# Shaping a minibinder for a TetR C-terminal domain

The surface this binder covers is built mostly from helices, with aliphatic and aromatic side chains interspersed with polar and charged ones. It belongs to a transcriptional regulator from Secundilactobacillus paracollinoides that contains a Firmicutes-type TetR C-terminal domain.

Target sequence: MRCCEIINHYIDPFYDELNALPTKDPAVISEAYFTYVAHNSALFEVLIKSGAETILSQQFTQLVSQFYLTNAQTIPFEGDYARYWNSFVAAGLYNMTIDWIEDGRQAPISLMAEIARKVAG

Starting binder, 65 residues: MSKEERIKEILREMFALAMLYIIILIKLAENSGSDDEEKKIYESAKDFIDDKAEELAKEVEEIFS

Backbone model:
């Protein structure tokens, strides 16, 4: 089975549950994201060390932008302007994630999530 | 498949795992102090995600070895 098909088998059922959650509190989502990053920091480190930073940056930005487009409630802009907002947010979150990993994750997850919450909304 | 295309697929898998992880953490928080069998299901799903992420990290190392 192709990786894309595996992802669809695991993600499609949960995507409806994410949209049906009674709250999409950015603070909860941000904290969960950085918790995930902490559990998988070795994967990010290998990608950075291997020189795949351009691919990582492009894919991160693309995937974050797709997420925000499907969740229009958190985007302060409409139509084509939302694309630029998503690009700005994704680039910021990417840089925060990389800096945090490279400094040994010294800042607590709650601080990282608070910063991301204030930026994303 | 080229190395670049496979890395792109790996990154899509990583992001999908992140979305599942977020859902699981929210579900565990909603069920704190509740049904132990439901908590076991979500903890098992979290373990699956951790194992899959480790597999992906090994693939990246092999691609660039």

All structures and binding outcomes here are computer predictions, not measurements. Each candidate is made from the best design so far, called the reference, and compared with it. Replacements are always in the binder. The first reference is the starting design, which cannot be placed on the target with confidence.

## Candidate 1

Q: What does R6->I + F48->E do?

A: Computed binding stays about level. Helix 1 trades a positive charge for a hydrophobic side chain, while helix 2 trades an aromatic ring for a negative charge. Neither design has a reliable pose, so there are no contacts to interpret, and the pair is dropped.

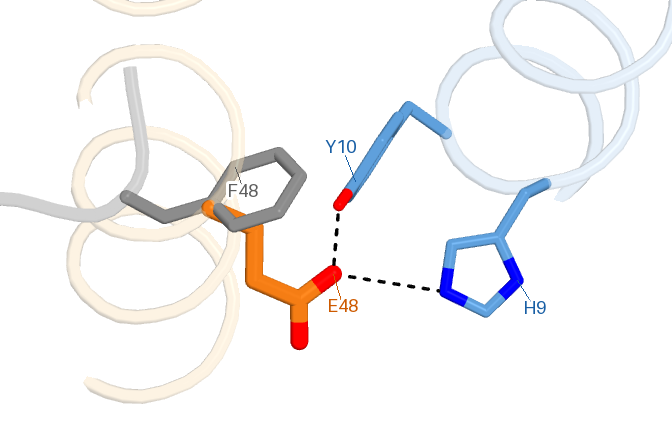
F48->E near target H9 and Y10, with the old side chain in gray, the new one in orange and target residues in blue. Here and below, any dashes link polar atoms that lie close in one sampled model; a bond that most other predictions lack is treated as absent in the text.

## Candidate 2

Q: How does F48->L fare on its own?

A: It is predicted to be harmless, though no help. Leucine keeps this helix 2 position hydrophobic without the ring, but the binder's placement remains uncertain. The starting design is still the reference.

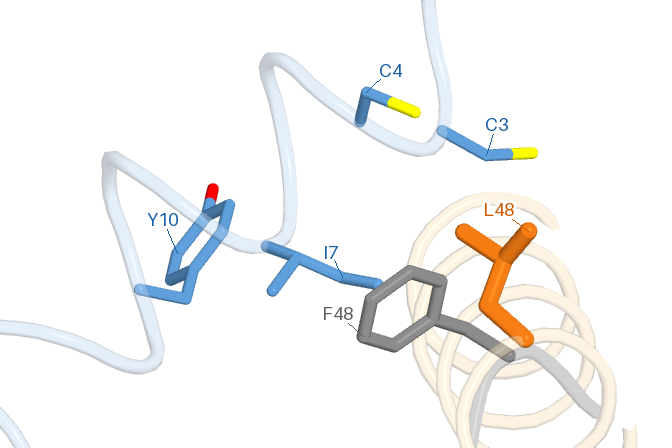
F48->L with target C3, C4, I7 and Y10.

## Candidate 3

Q: What follows from I7->D in helix 1?

A: Predicted affinity falls. Aspartate is charged and tends to destabilize the body of a helix, so it may cost either hydrophobic packing or helical structure. With no trustworthy pose before or after, that is only a guess. The binder keeps I7.

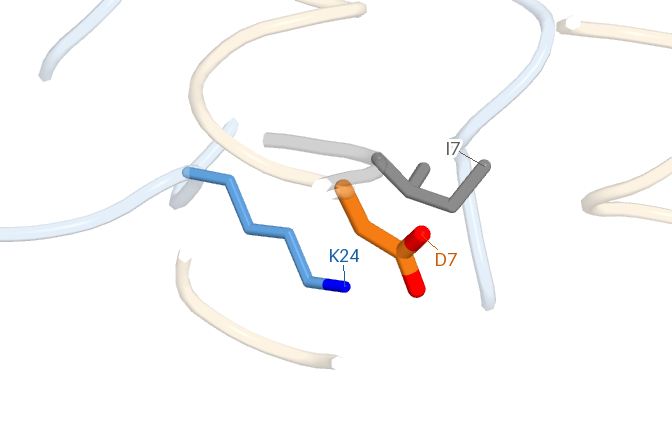
I7->D near target K24, with the old binder laid onto the new pose.

## Candidate 4

Q: What is the effect of Y21->V, farther along helix 1?

A: Predicted binding is weaker. Valine offers much less surface than tyrosine and lacks its hydroxyl, and either loss could matter. Neither design docks convincingly, so contacts cannot settle the cause. Y21 stays in the binder.

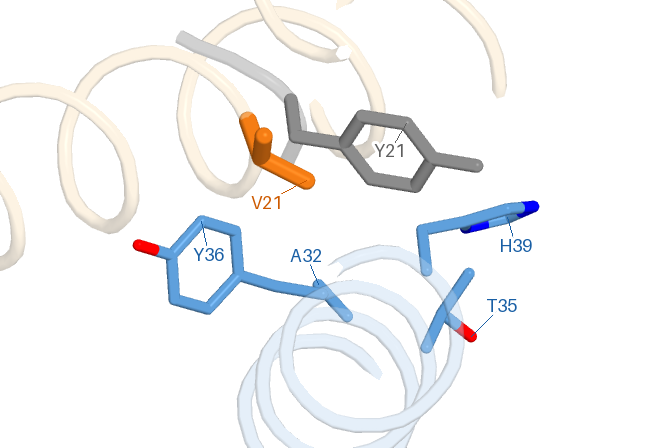
Y21->V beside target A32, T35, Y36 and H39.

## Candidate 5

Q: How does the design respond to A57->L in helix 2?

A: The prediction is roughly a tie. The binder does now take a definite position, with the larger side chain resting against target A42 and L43. That is a reasonable hydrophobic match, but a plausible contact does not guarantee a better prediction, and the leucine is not carried forward.

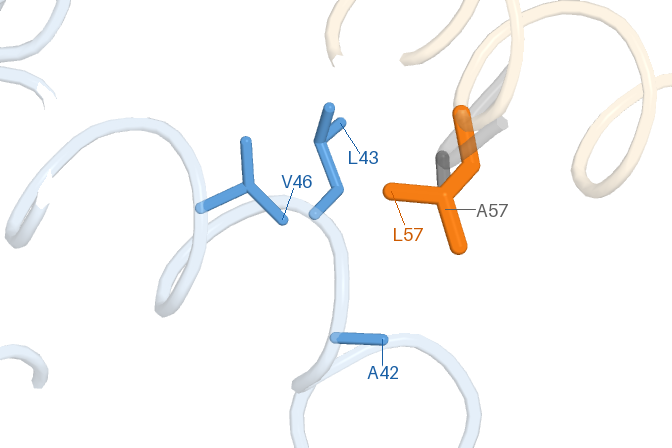
A57->L with target A42, L43 and V46.

## Candidate 6

Q: What comes of I23->L in helix 1?

A: Predicted affinity hardly moves. This candidate also finds a defined pose, in which the leucine lies against target F14, E17 and L18. The phenylalanine and leucine there are suitable partners for an aliphatic side chain, so the contacts do not explain the lack of gain. The reference is unchanged.

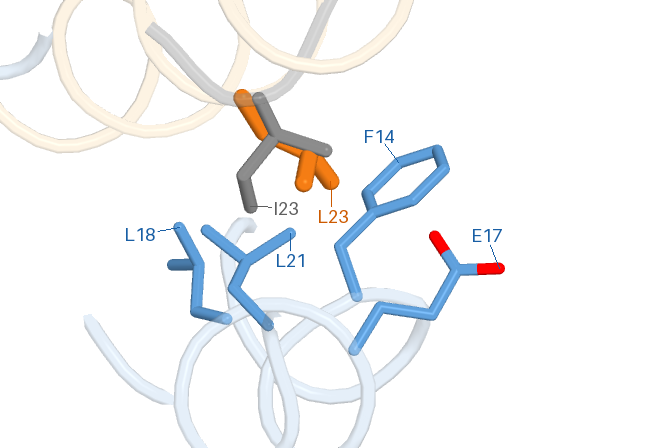
I23->L among target F14, E17, L18 and L21.

## Candidate 7

Q: What happens with L11->I in helix 1?

A: Computed binding goes up sharply. Where the reference has no dependable placement, this binder settles with I11 against target L47, I55, L56 and Q59, a largely aliphatic patch.

Leucine and isoleucine are the same size, but isoleucine branches closer to the backbone. The gain therefore probably comes from shape, which may fit this patch better or help position the helix. This candidate becomes the reference, and I11 is carried forward.

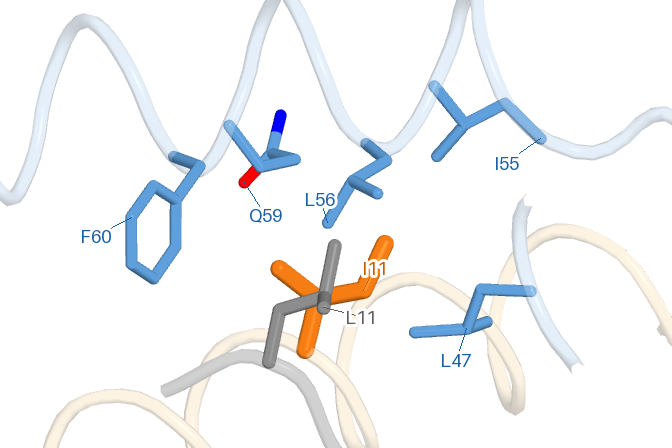
L11->I with target L47, I55, L56, Q59 and F60.

## Candidate 8

Q: Where does E13->K + I22->V leave the design?

A: It comes out behind in the prediction. Binder position 13 reverses its charge but has no consistent contact with the target in either form. Farther along helix 1, I22 touches target A32, Y33 and F67, whereas the shorter valine reaches only A32.

Binder F15 gains target L56 and Q59, but binder I26 loses target V28 and binder F64 loses target A52. Thinner packing at position 22 is a likely cause, although the charge reversal cannot be excluded. Neither replacement is kept.

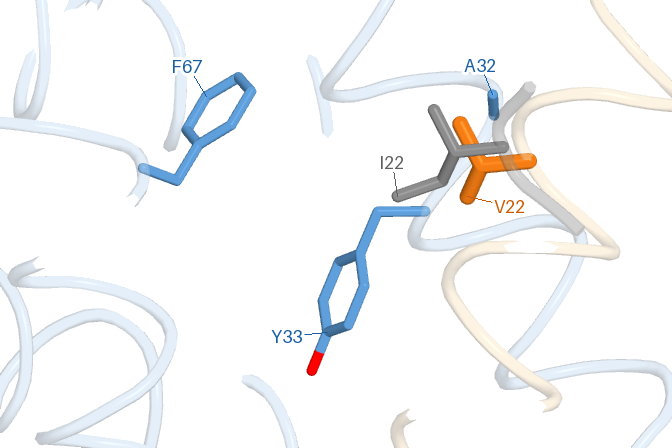
I22->V beside target A32, Y33 and F67.

## Candidate 9

Q: What do the neighboring replacements Y21->I + I22->W do?

A: Predicted affinity falls steeply. In the reference, binder Y21 lies against target T35, Y36 and H39, and binder I22 against target A32, Y33 and F67. After the change, the binder can no longer be placed reliably.

Tryptophan may be too bulky for the space at position 22, and isoleucine may be a poor substitute for the ring at 21. The latter would agree with candidate 4, but the effects cannot be separated here. Both replacements are discarded.

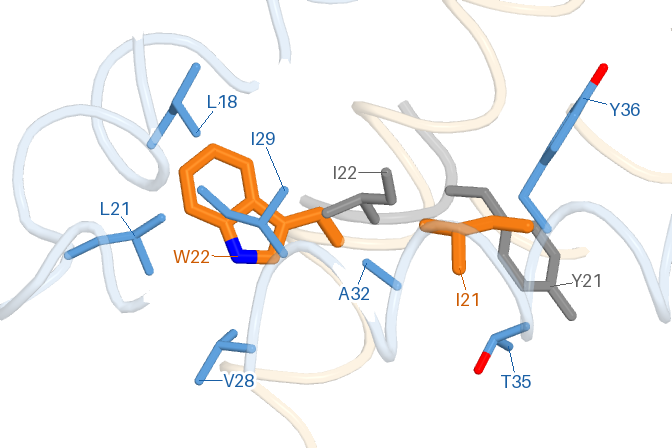
Y21->I + I22->W with target L18, L21, V28, I29, A32, T35 and Y36.

## Candidate 10

Q: How does A57->V in helix 2 compare with the reference?

A: Predicted binding is stronger. Alanine touches only target L43, while valine also reaches A42 and V46, plausibly filling a shallow hydrophobic space. Elsewhere, binder I26 picks up target P22 and T23, and binder K27 picks up P22. Binder M14 loses target L47, and binder I23 loses target F14.

Leucine at position 57 brings no gain in candidate 5, which hints that compact shape matters, though that design lacks I11. V57 joins I11 in the new reference.

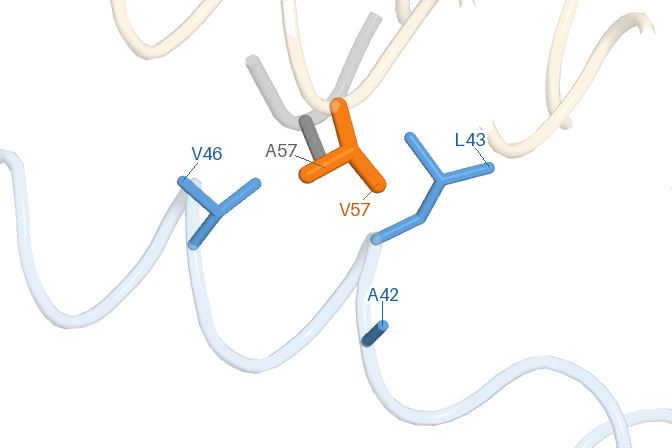
A57->V beside target A42, L43 and V46.

## Candidate 11

Q: What is the result of M14->I in helix 1?

A: The replacement is predicted to be harmful. A backbone hydrogen bond to target Y36 survives, but where methionine meets target L43 and F44, isoleucine meets only L43. On helix 2, contact with target L43 passes from binder L56 to binder A53.

Methionine's long, flexible chain seems able to reach an aromatic ring that the shorter, branched isoleucine misses. The reference retains M14.

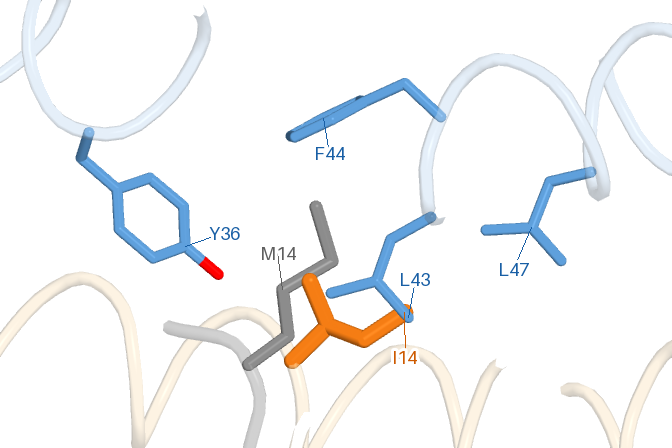
M14->I with target Y36, L43, F44 and L47.

## Candidate 12

Q: How does K52->F + F64->L, both in helix 2, turn out?

A: Computed binding goes down a long way. The lysine at 52 only grazes target Y10, and the phenylalanine only grazes target I6. Binder F64 covers target S50 and A52, while leucine keeps just S50.

The whole pose also shifts. Binder M14, I22 and I26 gain target L47, F67 and L21, respectively, while binder I26 and K27 leave target P22 and binder V57 leaves target V46. Losing the ring near the helix end may loosen the binder's seating, but either replacement could be responsible. Neither is kept.

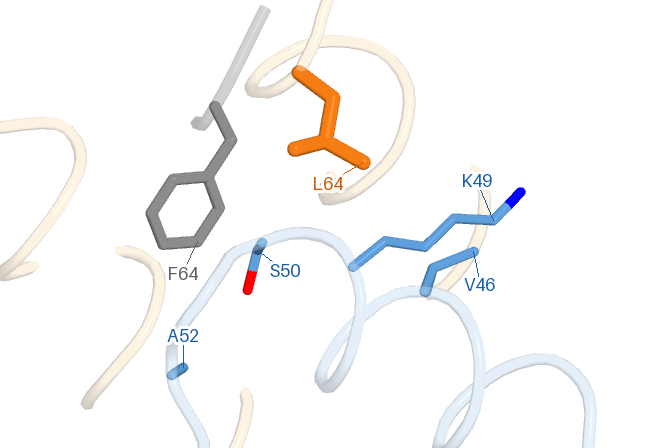
F64->L near target V46, K49, S50 and A52.

## Candidate 13

Q: What about L25->V + V57->W, one in each helix?

A: This candidate comes out far behind in the prediction. Shortening binder L25 preserves contact with target A32 but gives up T35. Tryptophan at 57, despite its size, touches target A42 and L43 and misses V46.

Binder Y21 exchanges target H39 for A32, and binder I26 loses target P22 and V28. New contacts from binder M14 to target L47 and binder L17 to target Y36 apparently do not compensate. The large ring may not sit where valine does, although the loss at position 25 could matter as much. The reference stands.

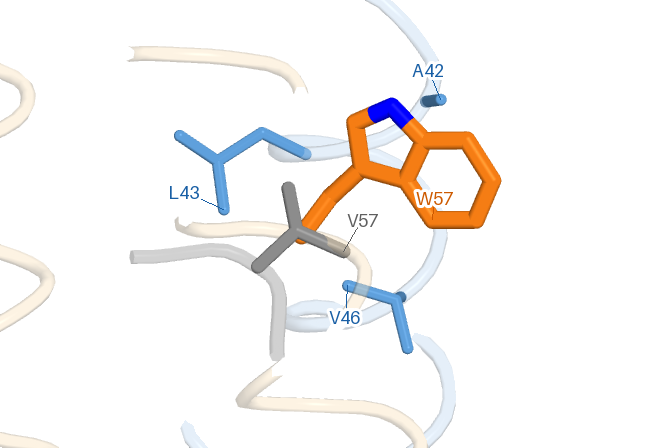
V57->W with target A42, L43 and V46.

## Candidate 14

Q: What does I11->L + A53->L produce?

A: Predicted binding weakens. Leucine at 11 still meets target I55, L56 and Q59 but no longer L47. In helix 2, where A53 only brushes target N40, leucine presses against this polar residue. Binder L20 gains target Y10, and binder V57 loses target V46.

The missing L47 contact fits the preference for isoleucine seen in candidate 7, though added bulk at 53 may contribute. The reference keeps I11 and A53.

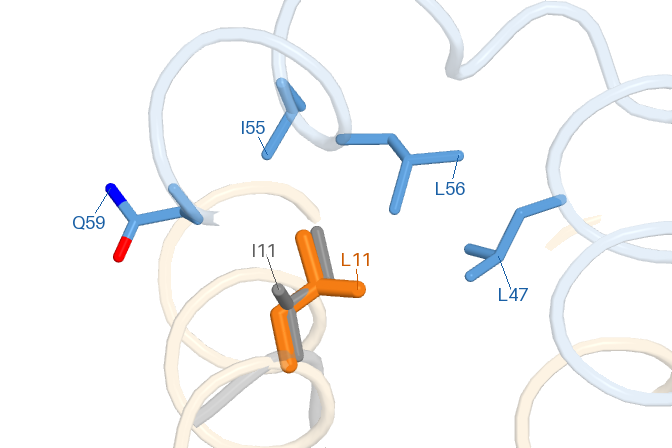
I11->L among target L47, I55, L56 and Q59.

## Candidate 15

Q: How does L17->W + I23->V in helix 1 fare?

A: Predicted affinity rises. Binder L17 makes only glancing contact with target Y36, whereas tryptophan spreads across target I6, I7 and Y10, a hydrophobic surface suited to a broad ring. At position 23, isoleucine touches target L18, L21 and P22, while valine touches F14, E17, L18 and L21.

Binder M14 regains target L47, and binder F15 gains target L56 and Q59. Binder I26 and K27 let go of target P22, and I26 also leaves target T23. The added aromatic packing is an appealing explanation, but neither replacement is tested alone, so the credit belongs to the pair. Both enter the reference.

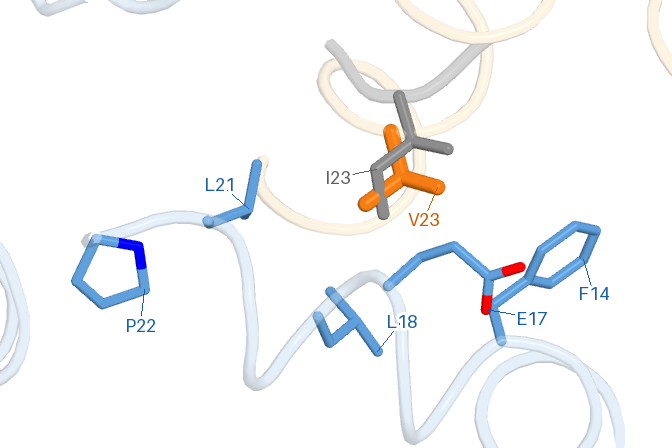
I23->V with target F14, E17, L18, L21 and P22.

## Candidate 16

Q: What is the effect of A29->K in helix 1?

A: Computed binding is essentially unchanged. Alanine has no lasting contact with the target, while lysine forms a salt bridge with target E31. Exposed charge pairs often contribute little because both partners already interact well with water, which may be the case here. The lysine is not adopted.

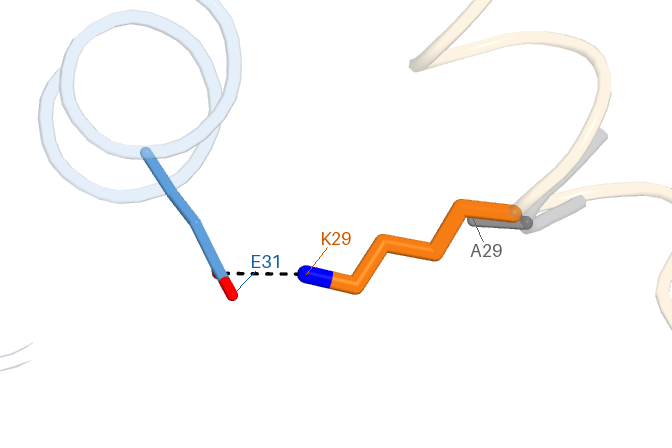
A29->K beside target E31.

## The resulting design

The best design overall is candidate 15, carrying L11->I + L17->W + I23->V + A57->V. Its predicted binding is far stronger than that of the starting design, and its interface is modelled with confidence.

Final sequence: MSKEERIKEIIREMFAWAMLYIVILIKLAENSGSDDEEKKIYESAKDFIDDKAEELVKEVEEIFS

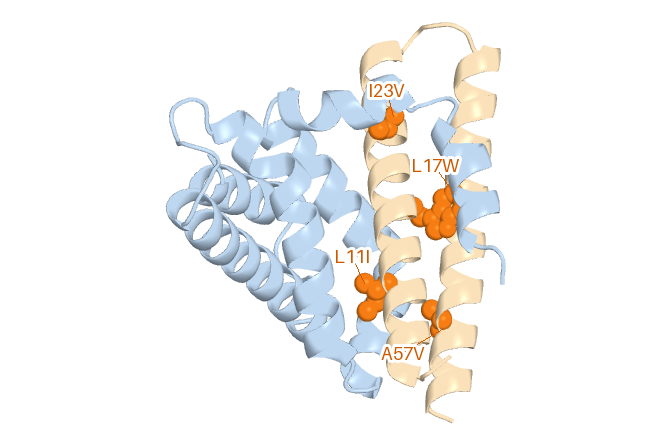
The whole final complex, with the target in pale blue, the binder in pale orange and side chains that differ from the start as orange spheres.

## What this target wants from a binder

The predictions favor a long hydrophobic face, carried mainly by helix 1 and supported by helix 2. The clearest preferences come from single replacements: isoleucine at binder position 11 against target L47, I55, L56 and Q59; methionine at 14 reaching target L43, F44 and L47; and compact valine at 57 against target A42, L43 and V46.

Tryptophan at 17 and valine at 23 are favored together. The predictions also support keeping binder I7, which ends up against target I55, and binder Y21, against target Y36 and H39. Binder I22, L25 and F64 look worth retaining, though that evidence comes only from paired replacements. The modelled hydrogen bond from binder R12 to target Q59 and the salt bridge from binder E30 to target K24 remain untested.

The predictions disfavor aspartate at 7, isoleucine at 14 and removal of the ring at 21. With less certainty, they also disfavor tryptophan at 22 or 57 and smaller side chains at 22, 25 or 64. An extra salt bridge from position 29 offers no clear predicted gain. Above all, they favor hydrophobic side chains whose length and branching match each patch of the target.